Tuning a minibinder against halobacterial TrkA

A lone arginine in an otherwise acidic loop is the landmark of this site on TrkA, a potassium transport protein from Halobacteria. Two neighbouring helices complete the surface that faces our 72-residue helical minibinder. All structures and binding effects here come from computation, and none from experiment.

Target: MSLSRPTGTDRAEEEPADYCVLSGDSVGSEIADRLHADGHDVQLLDVGPPVDDSREPQSPVVAELDGVPTVVVATRSDGRNLLLAQQAETRFDVDRVLVLVHDPPRLESFEAAGHEPVCATTALSDAVIDEL

Starting binder: SEKAEKFFLRVAKALAVYWDSGDIAATESMFDEAIDEVGDEELVEAHLDKMEARGFDPEFVSLMRKVLAKRR

Here is the predicted structure of the unmutated complex.
Amino acid sequence: MSLSRPTGTDRAEEEPADYCVLSGDSVGSEIADRLHADGHDVQLLDVGPPVDDSREPQSPVVAELDGVPTVVVATRSDGRNLLLAQQAETRFDVDRVLVLVHDPPRLESFEAAGHEPVCATTALSDAVIDEL
Amino acid sequence: SEKAEKFFLRVAKALAVYWDSGDIAATESMFDEAIDEVGDEELVEAHLDKMEARGFDPEFVSLMRKVLAKRR
């Protein structure tokens, strides 16, 4: 029985995705699934555990975001999301970064950093109110 | 510049630790190391001024100013 398959990873020959979703939970997976259902090319990257106090940057994702027009940052941690959004903007020259924010007072900090925040708390509460 | 971009990422990491843990000592240590790495306290102070003017987390900015002041 033959089990041969291509096992090489050659990112240099792949077309850039339309979106890259940086996440580690079901919200990010659902975002990616919905973008796929709408016909977009989407790369979902698991960015690993929450930010800790390590002095060296953890490398939870060694992903090349170059050439991706839109990055979506959707972890459960506002701190992780700020760091990932900043890395995407400064290291990879991404045109657009949408970032999930859970704590409403922090929205101003994300806006000040030049990101497009989407407040999860507002979105969830709006959805609940719409059902009442 | 490349040096300023690295500093901005180090500051963002310190802010992330502050938000996730509330660990002031860790946050201060990370910022102190970032100042050492950039080696330009005028750039650091200008960055803090910019963060404050743009409305970054004022408690974090205040904490970082205290760290910078202790080095003097």

The binder's first helix lies across the site, with Trp19 against both target helices. Its second helix meets that arginine, target Arg55. Each round makes swaps in the template, meaning the best design so far, and is judged against it. Residues belong to the binder unless marked as the target's.

1. S21K+E33D+F56Y gives a better predicted binder and becomes the template. Ser21 had no stable partner, whereas Lys21 reaches target Asp52, a suitable neighbour for a positive charge. Asp33 keeps the salt bridge to target Arg55 with a shorter side chain. Tyr56 stays on target Ala112 and Ala113 but leaves Ser109. Asp20 also gains a hydrogen bond to the target's Gly79 backbone. This round alone cannot divide the credit.

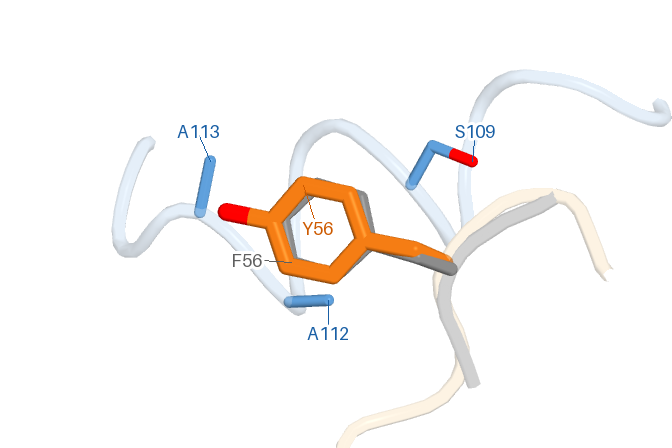
F56Y beside target Ser109, Ala112 and Ala113, with the old side chain gray, the new one orange and the target's residues blue. Here and below, any dashes link polar atoms that lie close in one sampled model; the discussion ignores those that don't recur across predictions.

2. For E5D+L15Y+A16N+R54V the predicted effect is strongly negative, and no reliable binding arrangement emerges. In the template, Glu5 touches target Thr90, Leu15 target Leu82, Ala16 target Val51 and Gly79, and Arg54 target Ala112. Larger, more polar groups at 15 and 16 might crowd a snug patch, but any of the four could be responsible.

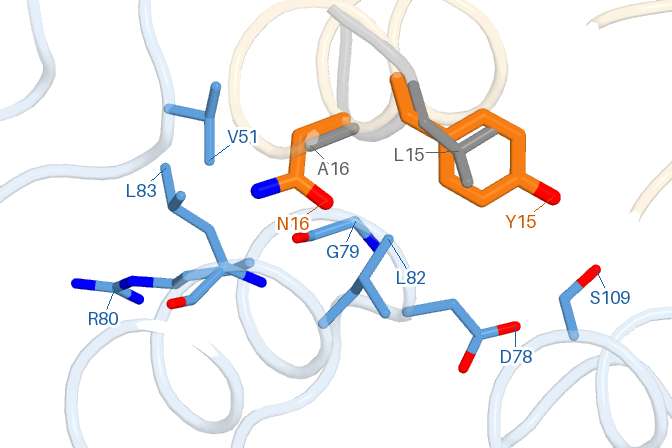
A16N and L15Y laid onto the template's pose, near target Val51, Gly79 and Leu82.

3. Y56F, a reversion, makes a poorer predicted binder. Both rings rest on target Ala112 and Ala113, so the contacts don't explain the difference. It does show that the tyrosine hydroxyl is favored at this loop position.

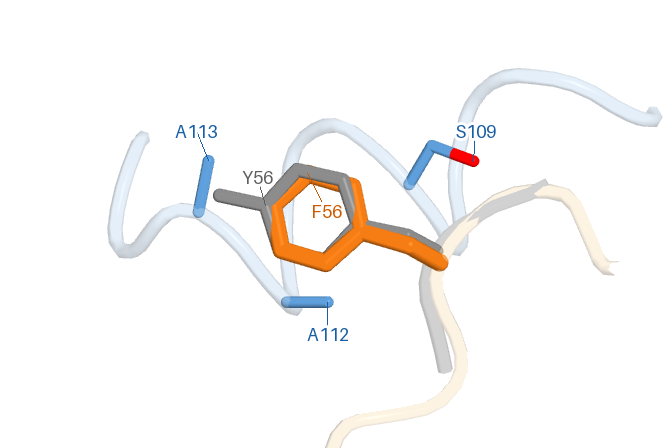
Y56F beside target Ser109, Ala112 and Ala113.

4. E5K+A12S+A16G+K21R is a much poorer predicted binder, and its placement is uncertain. The swaps alter residues that touched target Thr90, Gln86, Val51, Gly79 and Asp52. Serine and glycine support a helix less well than alanine, and Gly16 loses a packing methyl group, so a weakened first helix is one plausible cause.

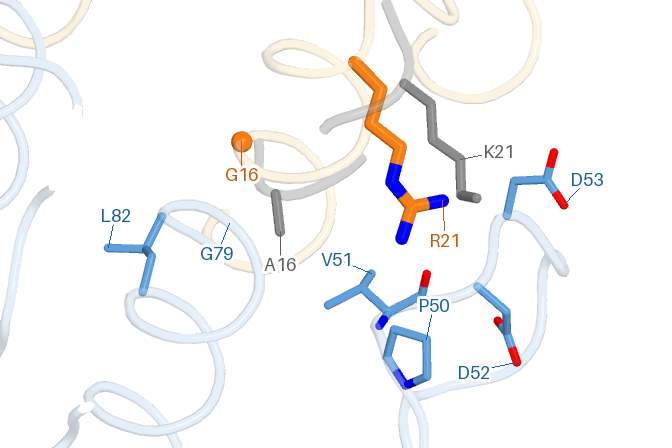
K21R and A16G laid onto the template's pose, near target Val51, Asp52 and Gly79.

5. With K13Y+D20T+R54T+D57N, the predicted effect is again strongly negative, leaving no trustworthy model of the complex. Several polar links are at stake. Lys13 forms a salt bridge with target Asp52 and hydrogen bonds to the target's Ser54 and Glu56 backbone. Asp20 bonds to target Ser77 and Gly79, and Asp57 to target Ser109. Arg54's contact with target Ala112 is at risk too, and the effects cannot be separated.

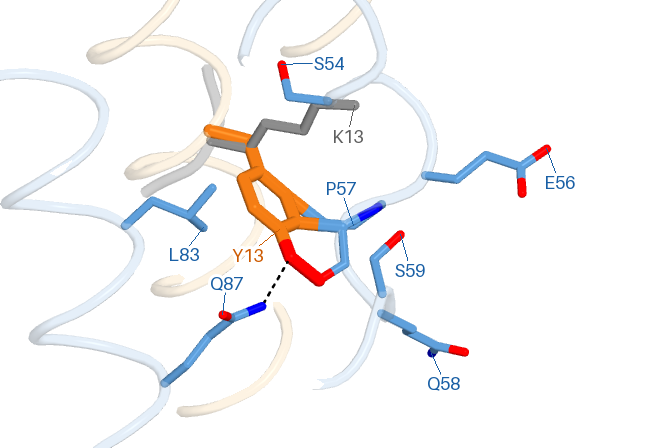
K13Y near target Ser54, Glu56, Pro57 and Leu83.

6. K13H yields a better predicted binder and is carried forward. Histidine gives up lysine's salt bridge, its two backbone bonds and its contact with target Val51. It instead bonds to the target's Asp52 backbone and sits against target Pro57 and Leu83. A compact polar ring may suit this partly hydrophobic gap better than a long charged chain.

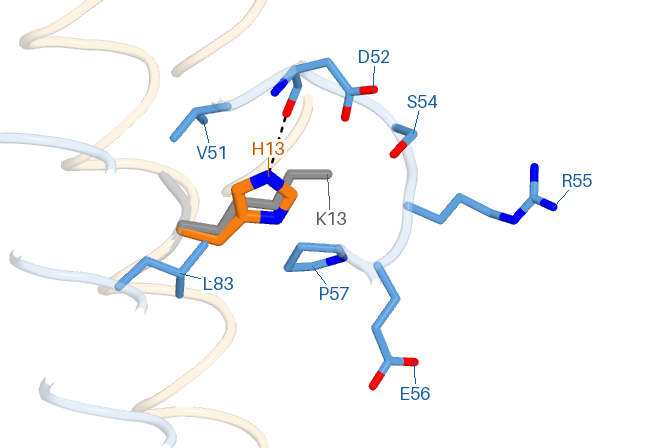
K13H among target Asp52, Pro57 and Leu83.

7. The predicted effect of M30L+H47R+K50Y+R65K is positive, so all four enter the template. Met30 touched target Asp53, and Leu30 adds target Arg55, perhaps by lying along the nonpolar part of its side chain. Tyr50 just grazes target Ala112, while positions 47 and 65 remain without a steady partner. Leu9 also picks up target Leu83. No swap is tested alone.

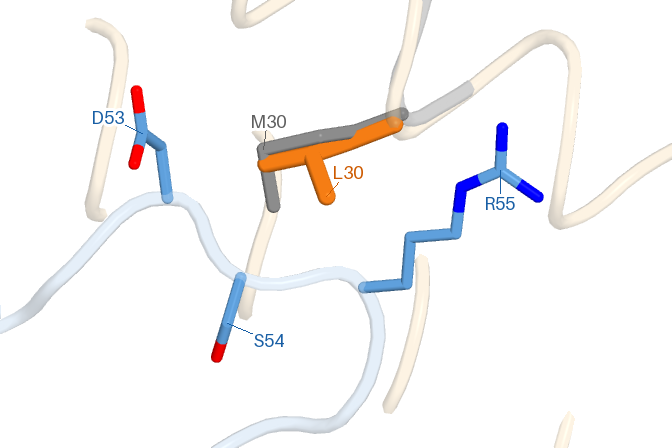
M30L beside target Asp53, Ser54 and Arg55.

8. R10F+A26S+R54Y is a poorer predicted binder. Arg10 and Arg54 had donated hydrogen bonds to the target backbone at Arg55 and Ala112, respectively. Phe10 has no lasting contact, Tyr54 only brushes target Ala112, and Ser26 loses alanine's faint touch on target Asp53. The missing bonds are a likely cost, since arginine's long, flexible reach is hard to replace with a ring.

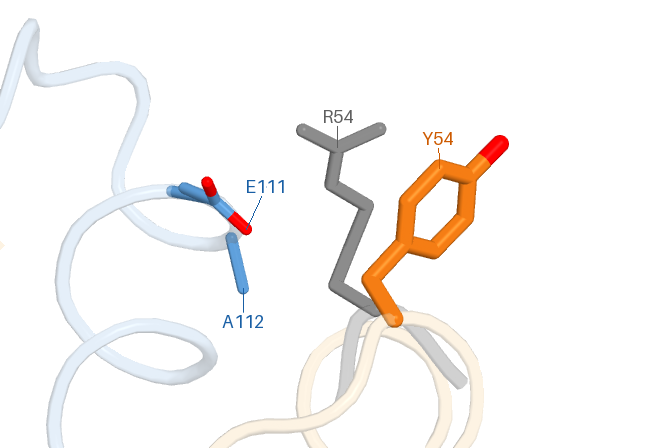
R54Y beside target Glu111 and Ala112.

9. L15M has an essentially neutral predicted effect, and the template keeps leucine. Methionine covers target Leu82 as leucine does, which suggests either aliphatic side chain will serve. Leu9 slips off target Leu83 and Leu30 off target Arg55, at no evident cost.

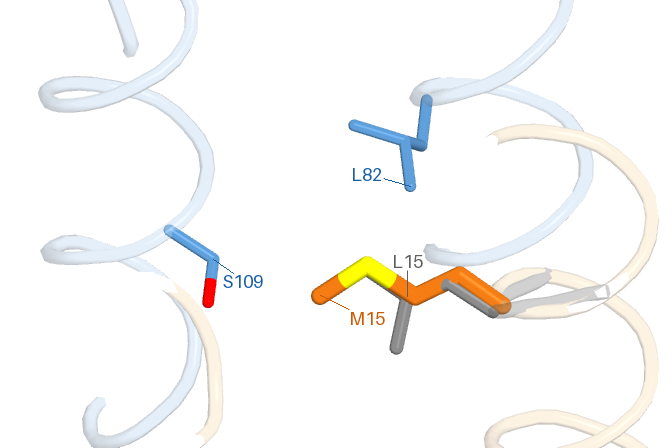
L15M near target Leu82 and Ser109.

10. D57N produces a much poorer predicted binder. Asn57 still hydrogen-bonds to target Ser109, but the bond through the binder's backbone is gone, as is the backbone bond between Trp19 and target Arg106. New contacts from Ala12 to target Leu82 and Tyr56 to target Glu108 don't compensate. Aspartate often caps the start of a helix, so it may hold this loop in shape ahead of the binder's last helix.

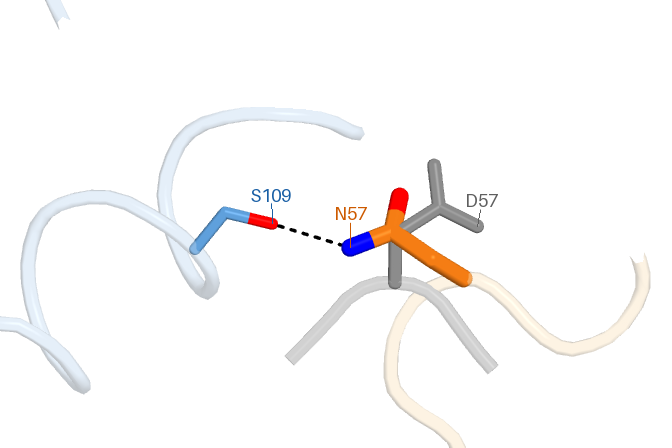
D57N beside target Ser109.

11. V17W+Y50N+Y56M+D57N has a large negative predicted effect. Trp17 adds target Asp52 to valine's contact with Asp53, but His13 and Asp20 lose their bonds to the target backbone. Asn50 loses touch with the target, and Met56 trades target Ala113 for Glu108 and Ser109. Because D57N is so costly by itself, the other swaps are hard to judge.

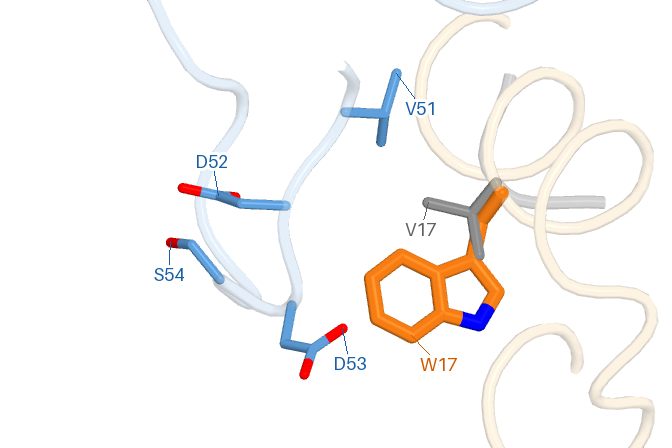
V17W beside target Val51, Asp52, Asp53 and Ser54.

12. H13N+W19H+Y56F is a far poorer predicted binder, with no dependable docked structure. Trp19 had spanned target Asp78, Leu82, Arg106, Ser109 and Phe110, an area that a smaller, more polar histidine probably cannot cover. The variant also discards His13 and Tyr56, both favored in single swaps, so the blame may be shared.

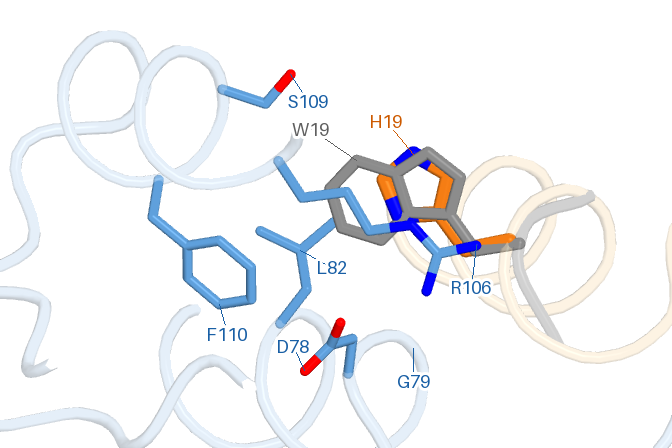
W19H laid onto the template's pose, among target Asp78, Leu82, Arg106 and Phe110.

13. For L15E+D33E+Y56F+M64L, the predicted effect is negative. Glu15 still meets target Leu82, but puts a charge against a hydrophobic side chain. Glu33 touches target Arg55 without the salt bridge. Phe56 keeps the same partners, and position 64 stays off the interface. Y56F is already unfavorable alone, so the others' share is unknown.

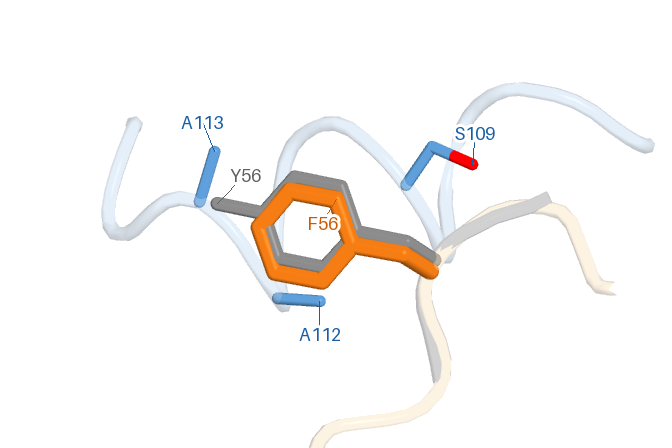
Y56F near target Ser109, Ala112 and Ala113.

14. A16Q+W19F+D33E+Y56L makes a much poorer predicted binder. Phe19 reaches only target Gly79 and Arg106, abandoning most of tryptophan's footprint. Gln16 loses target Val51, and Leu56 moves from the target's two alanines to its Glu108. Glu33 keeps the salt bridge this time, but His13 loses its bond to target Asp52. Reduced packing across the site is a reasonable explanation.

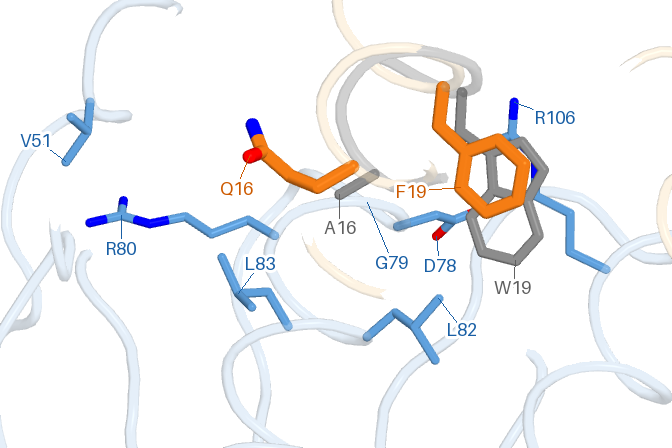
W19F and A16Q near target Val51, Gly79, Leu82 and Arg106.

15. K21G is a poorer predicted binder. Lysine's contact with target Asp52 disappears, along with a positive charge beside the acidic loop. Glycine may also loosen the end of the first helix.

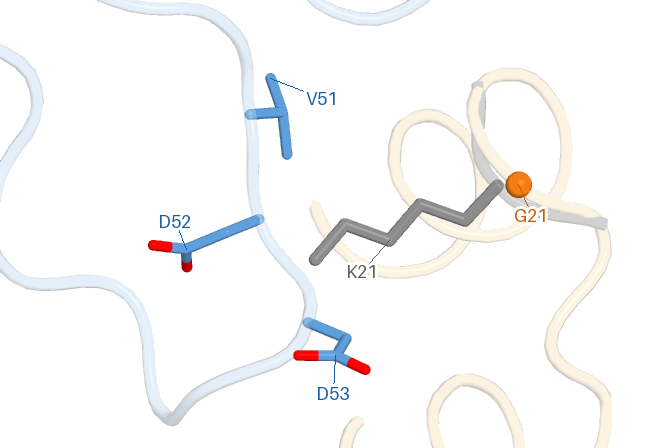
K21G beside target Val51, Asp52 and Asp53.

16. The predicted effect of F8I is positive, and the swap is kept. Phe8 only skimmed target Gln86, and Ile8 lightly touches both Gln86 and Thr90. Leu9 gains target Arg91 and Trp19 gains target Gly79, while Leu9 loses target Leu83 and Leu30 loses target Arg55. The smaller side chain may let the helix settle differently, though these modest shifts don't establish a cause.

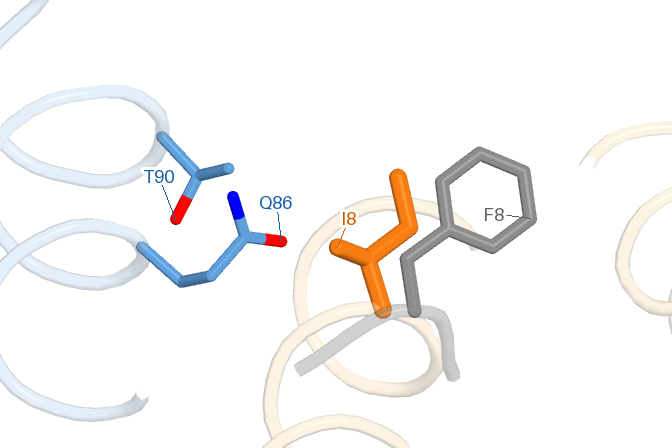
F8I beside target Gln86 and Thr90.

The round 16 design is the best overall, a far better predicted binder than the start, with a confidently modelled interface. It carries F8I+K13H+S21K+M30L+E33D+H47R+K50Y+F56Y+R65K.

Final binder: SEKAEKFILRVAHALAVYWDKGDIAATESLFDDAIDEVGDEELVEARLDYMEARGYDPEFVSLMKKVLAKRR

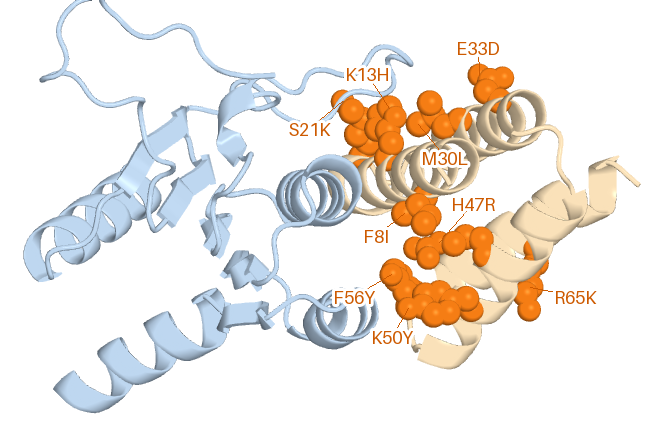
The final complex, with the target pale blue, the binder pale orange and side chains that differ from the start as orange spheres.

So what does this target want? Against its helices, the predictions favor a nonpolar face: Ile8 and Leu9 near target Gln86 and Thr90, small alanines at 12 and 16, leucine or methionine at 15, and the broad ring of Trp19. The evidence for the alanines and Trp19 comes from contacts and combined swaps, and Leu9 is never varied.

At the target's acidic loop, they favor His13 and Lys21 by Asp52, with Val17 and Leu30 on Asp53 and Asp33 paired with Arg55. The best model also has Arg10, Asp20 and Arg54 bonding to the target backbone. Near target Ser109 to Ala113, single swaps support Tyr56 and especially Asp57.

The predictions argue against Asn57, Phe56 and Gly21 and, less directly, against shrinking Trp19, replacing Ala16 or putting polar groups at 15. Even a conservative swap such as aspartate to asparagine can carry a large predicted cost here.